Q: What are the sequences?

A: The target is a TlpA family protein disulfide reductase from Cryptobacteroides, possibly just one domain of it: MSRVSKDIPRWIRWTVYALLTIFCLASCIKDRIPQGADLEIGERLPEFSVTMNDGSTVSTADLLGDISCIVFFHTGCPDCRKTLPLIQELYDRYGNGTARFVCISREEGAGPVAEYWSANGYTIPYSAQDDRRIYNLFATFAVPRIYLSDSGGTIRYIYSDNPLPDFNGLESAISTLLYDKSPD

The starting design is a 65-residue minibinder: VLSRKERLAREYERESERIQEYFIDQVERYYRQGNLGPEELAFLAKEFIEEMARLQYEFLRELYR

Predicted complex (target, then binder):
Amino acid sequence: MSRVSKDIPRWIRWTVYALLTIFCLASCIKDRIPQGADLEIGERLPEFSVTMNDGSTVSTADLLGDISCIVFFHTGCPDCRKTLPLIQELYDRYGNGTARFVCISREEGAGPVAEYWSANGYTIPYSAQDDRRIYNLFATFAVPRIYLSDSGGTIRYIYSDNPLPDFNGLESAISTLLYDKSPD
Amino acid sequence: VLSRKERLAREYERESERIQEYFIDQVERYYRQGNLGPEELAFLAKEFIEEMARLQYEFLRELYR
């Protein structure tokens, strides 16, 4: 069983250990078998098709030919709340004809996502997904997940919640992909 | 060669450890950043509970398929 660092306050350690105990009492198996895999840099965008908030459909095929920024999120996630403003600023700079931006919720329906977008003034295109079907093509757990792909559909950059990317890092990655796309 | 049940059980254990380690890592990270308040701990706890429940459901479903 994993241990929480002793620098962490006792009441937090006890809370964590109580939760671990509830779910780990029946598990004694020690060998490992590969699980569903997280996508890695160099892999192709998986095939998917989603209905966007404006009613249009966006598929993997629709993303080819453009640099793409795909963001998986949940509005209750504090790390996502820190990341989405950065994505909005990148969208404002690059989202009209330069790069495609698609935010996809993980197991969060349209109502809460629409409320959160409205409350924060976000305009990034999104698809609210009530399940994890699309998310699980990319990752096994954790949000946010950010995937930057080149125009050929190859994943070039992956960011998650530890460490969270900053704006300059994300912008530098997008700029690099745009330079690589330049006409021959 | 592992039986089907043995493969499922080992996959369950691996995924369970991944979820536990992630939960602990996130609690520690939020705490060290000064960001671990009641709402953040509740989010992390809810995430852990839901991930473990989903894993246990998938395991049992596959075990008795």

Q: Where do they meet?

A: The binder's two helices cover a hydrophobic stretch of the target, including V16, L19, L20 and F23. They also reach target G76 to D79, F141 and D161, and the positively charged R106 and R132. Every structure and binding effect here is computed, and none is measured. Residues belong to the binder unless marked as the target's, and the parent sequence is the best design at that point.

Q: The first mutant is E11N/Q20N/A53K. On helix 1, E11 touches target I33 and Q20 touches target L20; on helix 2, A53 grazes target F23. Which way does predicted affinity move?

A: It stays about level, so the parent sequence stands. The binder shifts, with N11 against target R32 and I33, N20 still on target L20, and K53 making no lasting contact. The original side chains seem dispensable.

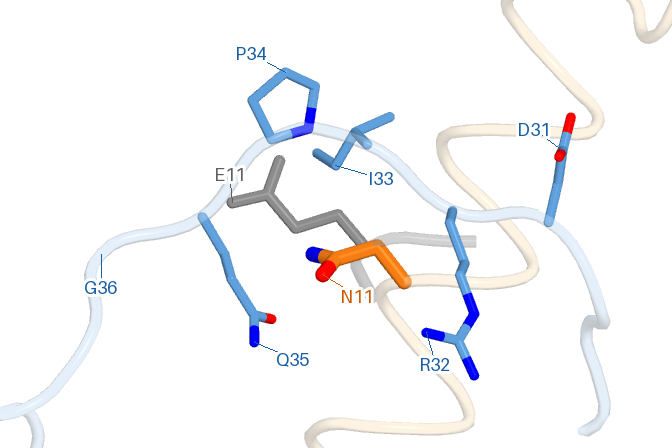
E11N near target R32, I33 and P34, with the old side chain gray, the new one orange and target residues blue. Here and below, any dashes link polar atoms that lie close in one sampled model; some don't hold up in repeat predictions, and the text doesn't count them.

Q: E40, early in helix 2, rests on target P78. Is E40V a predicted gain, loss or wash?

A: A loss, and it is dropped. The mutant has no reliable placement, so contacts cannot explain it. Valine's short, branched side chain may suit the helix poorly.

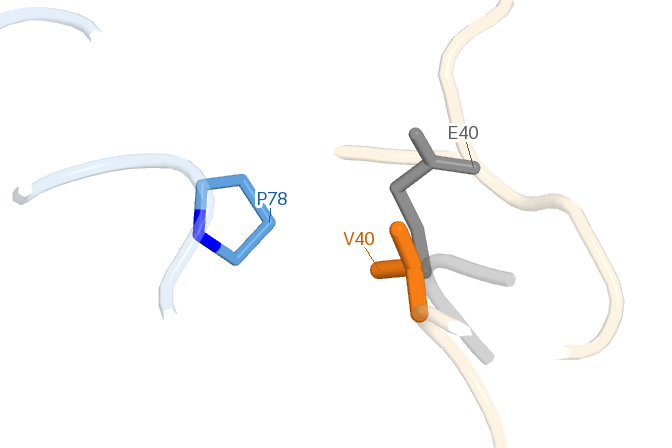
E40V beside target P78.

Q: Q26 on helix 1 hydrogen-bonds to target D161. How does Q26N fare against the parent sequence in the model?

A: About equally, and it is not kept. The shorter amide only brushes target D161, while E39 gains a salt bridge to target R81. Either the hydrogen bond matters little or the new pair offsets its loss.

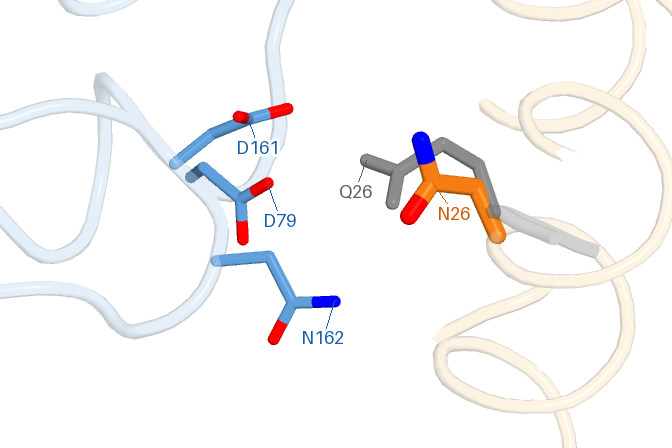
Q26N with target D79, D161 and N162.

Q: F43 on helix 2 lies over target G76, C77 and P78. Where does F43W take the computed affinity?

A: Sharply upward, and this becomes the parent sequence. Tryptophan keeps those contacts and extends to target H74 and V143, so the larger ring probably fills space that phenylalanine leaves open. Elsewhere, Q26 gains a hydrogen bond to target D79, while E28 loses its bonds to target S5.

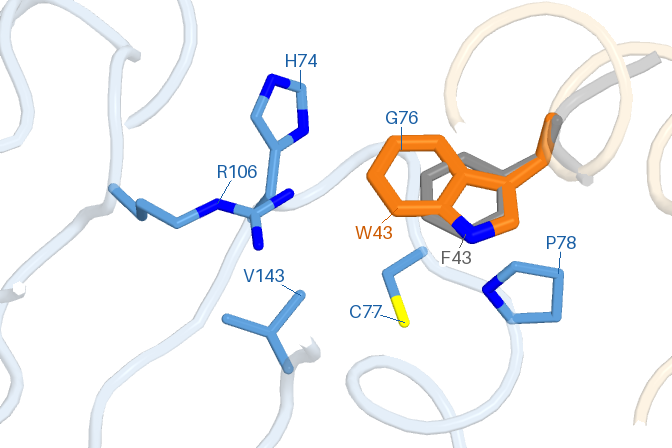
F43W among target H74, G76, C77, P78 and V143.

Q: Next is Y22M/R29L/Y30N, all on helix 1. Y22 sits on target F141 and A142 and bonds to target D161. R29 pairs with target D79 and bonds to the target D161 backbone. Y30 covers target P78 and bonds to target D79. Gain, loss or wash in the prediction?

A: A large loss, with no trustworthy pose, so it is discarded. Removing several hydrogen-bond donors from this acidic patch is a plausible cause, though no single mutation can be blamed.

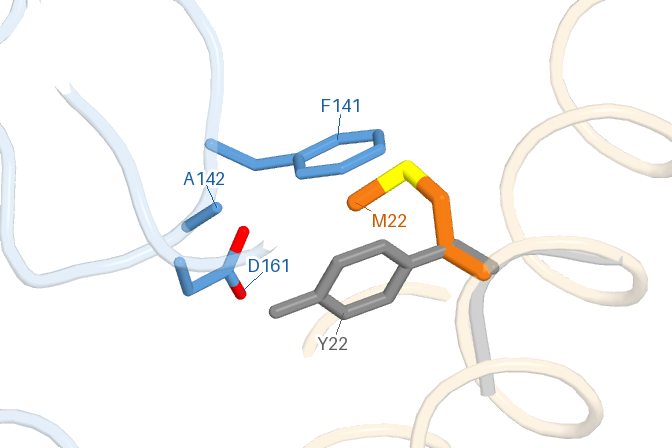
Overlay of Y22M at target F141, A142 and D161.

Q: How is R29Q alone predicted to fare, replacing the arginine that links target D79 and D161?

A: Worse, so R29 stays. Glutamine bonds to target N162 instead. Being shorter and neutral, it cannot reproduce the salt bridge, which likely explains the decline.

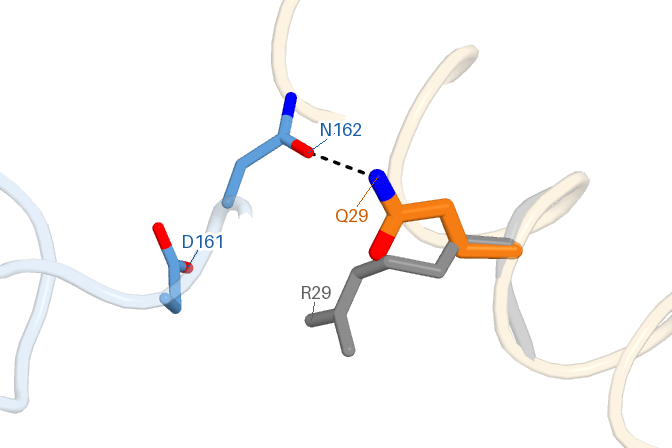
R29Q near target D161 and N162.

Q: In I19H/Y22E/R29A/E39L, I19 rests on target F141, Y22 and R29 hold the acidic patch, and E39 pairs with target R81. Which direction does modelled affinity go?

A: Steeply downward, and the mutant is rejected. No dependable pose emerges. Losing R29 again probably hurts, and glutamate at 22 could repel target D161, but the effects are inseparable.

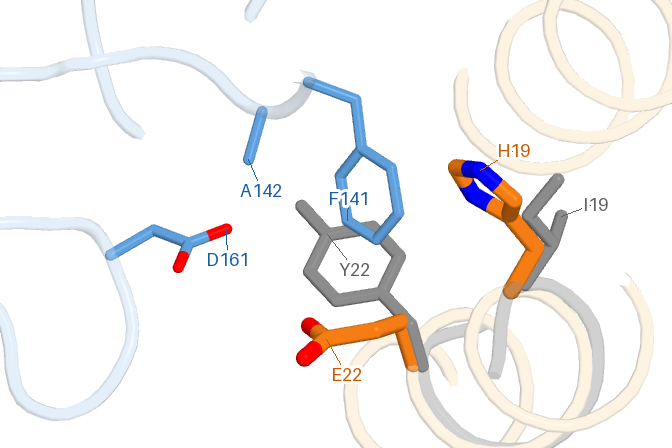
Overlay of Y22E and I19H at target F141, A142 and D161.

Q: Take E11N/E13V/R18Q/W43F. E11 grazes target I33 and P34, E13 has no regular partner, R18 lies on target F141, and W43 spans target H74 to V143. Predicted gain, loss or wash?

A: A heavy loss, with the placement uncertain, so nothing carries forward. Given the effect of F43W alone, reversing it is the leading suspect, though the other mutations may contribute.

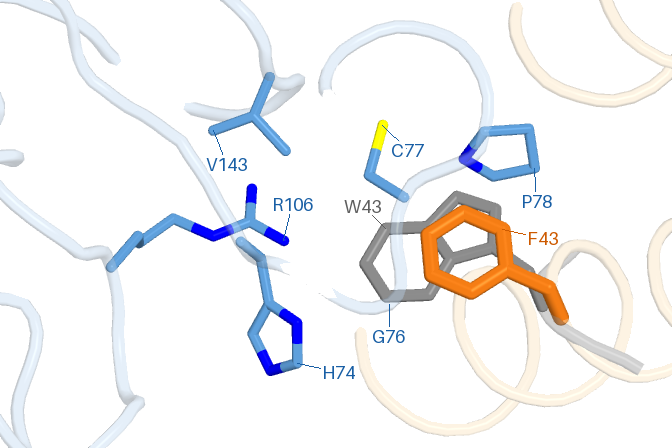
Overlay of W43F at target H74, G76, C77, P78 and V143.

Q: R10M/R14L/R29Y replaces two helix 1 arginines without steady contacts, plus the one paired with target D79. How does it compare in the model?

A: It fares worse and is set aside. M10 remains free, L14 meets target I33, and Y29 leans on target N162. R18 gains bonds to target D38 and T140, but Y30 leaves target P78. As with R29Q, the missing salt bridge is a likely cost.

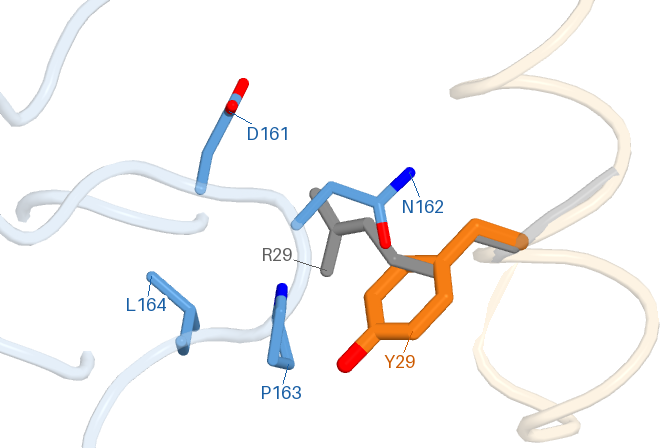
R29Y near target D161, N162 and L164.

Q: For E11F/Y30F/E47V, E11 skims target I33 and P34, Y30 packs against target P78 and bonds to target D79, and E47 on helix 2 pairs with target R106. Which way does predicted affinity move?

A: Downward, so the parent sequence remains. F30 keeps the packing but lacks the hydroxyl for that bond, and neither F11 nor V47 finds a partner. The lost polar interactions may outweigh a new salt bridge from E58 to target R32.

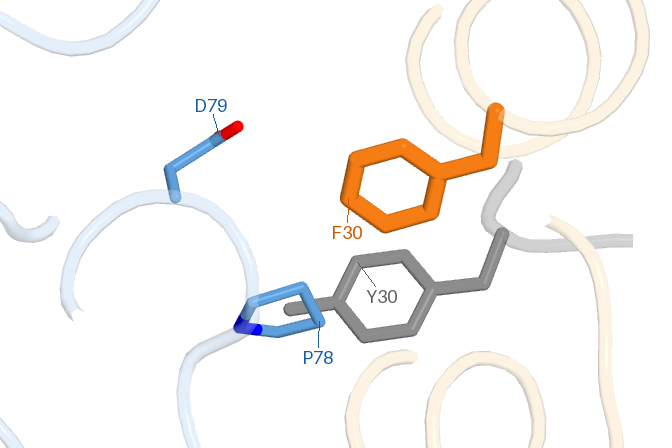
Y30F beside target P78 and D79.

Q: In A9L/R10Y/R18L/I19E, A9 and R10 have no stable contact, while R18 and I19 both touch target F141. Is the computed result a gain, loss or wash?

A: A wash, and it is not adopted. The binder shifts, L18 just reaches target I33, and the other new residues stay clear. E28 regains its bonds to target S5, while Q26 loses target D79. Contact with target F141 from 18 and 19 appears replaceable.

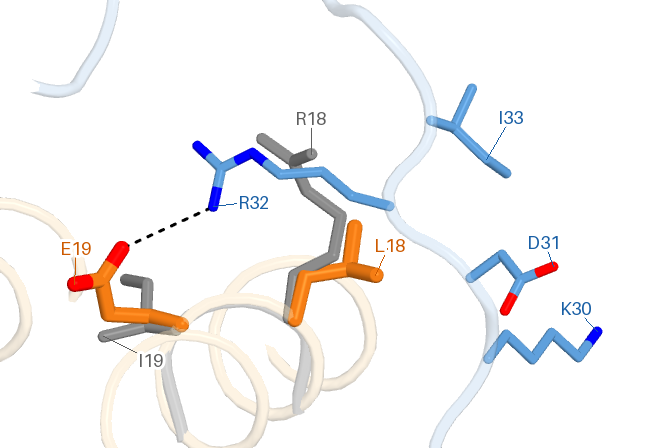
R18L and I19E near target K30, D31, R32 and I33.

Q: Now A9K/Y22R/Q26E/W43F. A9 is free, Y22 bonds to target D161, Q26 to target D79 and D161, and W43 covers target H74 and its neighbors. How is it expected to fare?

A: Far worse, with no convincing pose, and it is dropped. The smaller ring at 43 is again suspect, as are the lost ring at 22 and a negative charge at 26 facing the target's aspartates.

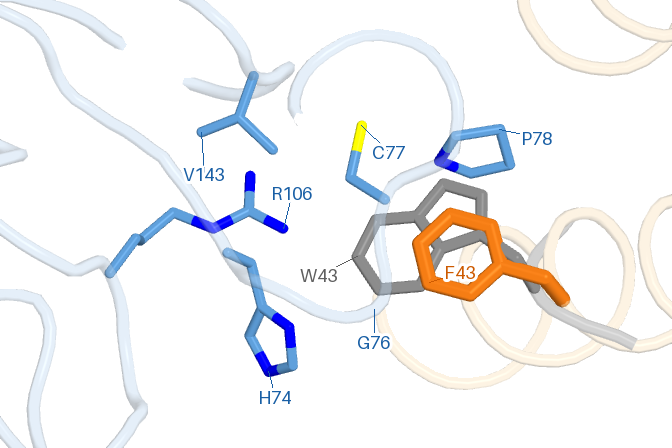
Overlay of W43F at target H74, C77, P78, R106 and V143.

Q: Q26V/E51F/R54W changes that same glutamine and two helix 2 residues. E51 pairs with target R132 and touches target F141, while R54 sits against the like charge of target R132. Where does modelled affinity go?

A: Down, so none of it is kept. The pose shifts, V26 loses contact, F51 retains only target F141, and W54 lands on target P34. The added hydrophobic bulk apparently cannot replace the polar bonds.

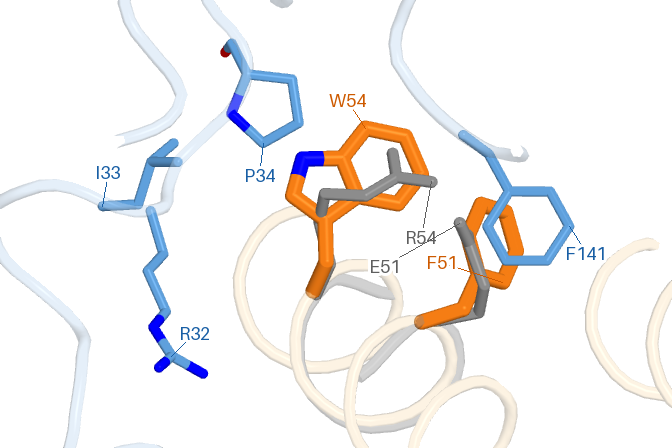
R54W and E51F with target R32, I33, P34 and F141.

Q: Consider E11R/Y22H/Q26N/N35E. E11 brushes target I33 and P34, Y22 and Q26 bond into the acidic patch, and N35, in the connecting loop, grazes target K82. Predicted gain, loss or wash?

A: A gain, making this the parent sequence. E35 forms a salt bridge with target K82. H22 preserves tyrosine's packing and its bond to target D161, N26 also bonds to target D161, and R11 only skims target I33. R18 picks up target D38, though it also nears the positive target R145. The new charge pairs may help, but no mutation is isolated here.

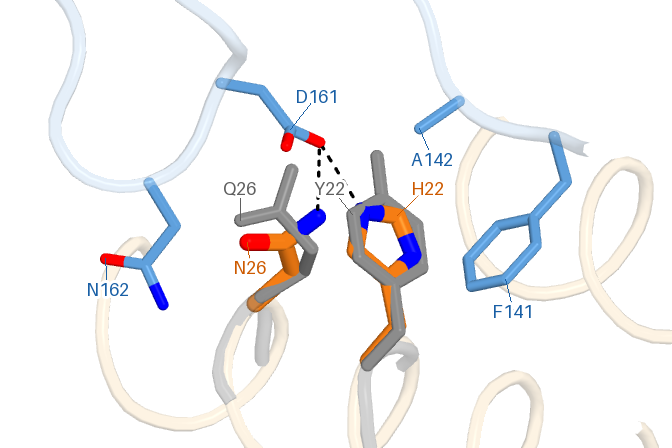
Y22H and Q26N at target F141, A142, D161 and N162.

Q: E47D/E51S/Q56K is all on helix 2. E47 pairs with target R106, E51 pairs with target R106 and R132 and touches target F141, and Q56 grazes target F23. How does it fare in the prediction?

A: Better, and it takes over as the parent sequence. D47 keeps the salt bridge, S51 hydrogen-bonds to target R132, and K56 has no steady partner. W43 gains packing on target V143, and R29 on target N162. Shorter side chains may let the binder settle closer, though the credit cannot be divided.

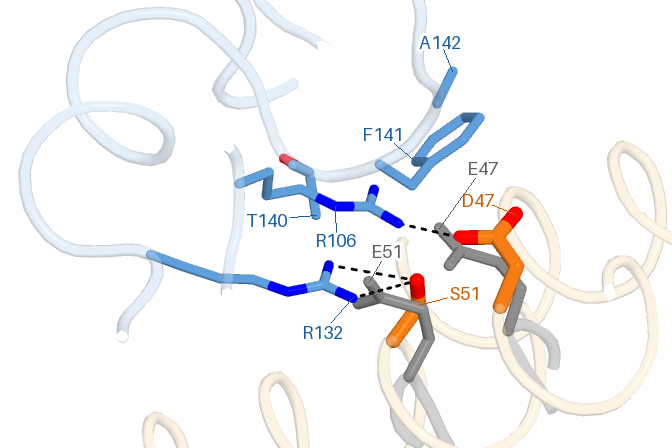
E51S and E47D near target R106, R132 and F141.

Q: E58, late in helix 2, only brushes target N136. Which way does E58V move computed affinity?

A: Hardly at all, so E58 stays. Valine makes the same glancing contact, suggesting that this position contributes little.

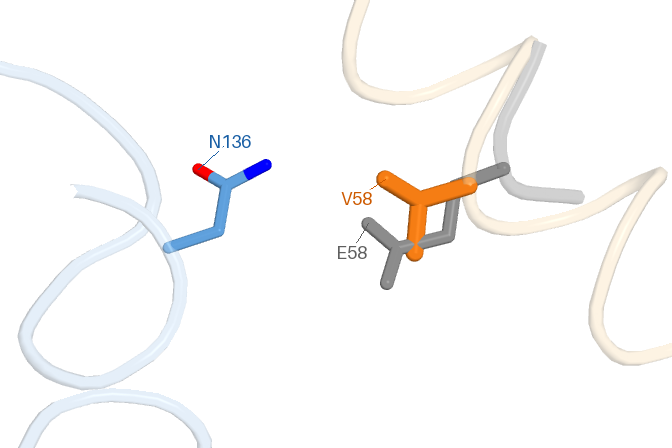
E58V beside target N136.

Q: In R18K/R29N/Y31W/E58R, R18 pairs with target D38 and touches target F141, and R29 links target D79, D161 and N162. Y31 lies along target D7 to P9, bonding to the backbone, and E58 grazes target N136. Gain, loss or wash in the model?

A: A loss, so it is rejected. K18 keeps only target F141, and N29 bonds only to target N162. W31 retains the backbone bond and reaches target I12, while R58 skims target N136 and T140. The forfeited salt bridges probably dominate.

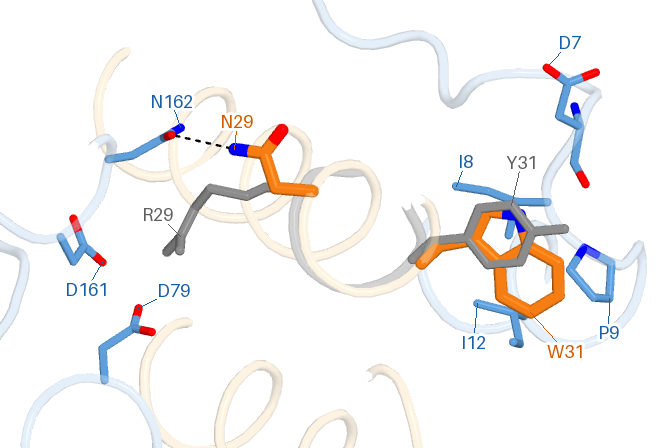
Y31W and R29N with target D7, I8, P9, I12, D79, D161 and N162.

Q: Which design is best overall?

A: It carries E11R/Y22H/Q26N/N35E/F43W/E47D/E51S/Q56K and is predicted to bind far better than the start, with a confidently modelled interface: VLSRKERLARRYERESERIQEHFIDNVERYYRQGELGPEELAWLAKDFIESMARLKYEFLRELYR

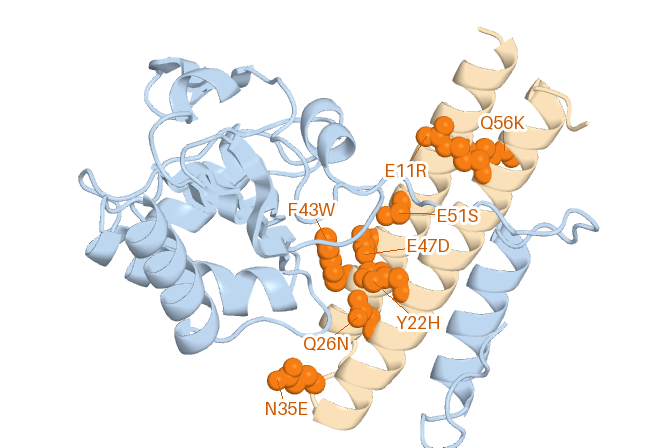
The final complex, with the target pale blue, the binder pale orange and side chains that differ from the start as orange spheres.

Q: What does this target want from a binder?

A: The predictions most clearly favor tryptophan at 43, reaching target H74 and V143, and arginine at 29, facing target D79 and D161. Single mutations support both, and also favor glutamate over valine at 40.

Combined mutations suggest a hydrogen-bonding ring such as histidine or tyrosine at 22, an amide at 26 and tyrosine at 30. They also point to acids at 35 and 47, opposite target K82 and R106, and a small polar residue at 51 for target R132. F23, I24, V27, F48, I49 and M52 cover the target's hydrophobic stretch, but no mutant tests them. Positions 11 and 58 look tolerant.

The predictions argue against shrinking the ring at 43, removing the charge at 29, placing acids opposite the target's aspartates, or trading polar bonds for hydrophobic bulk.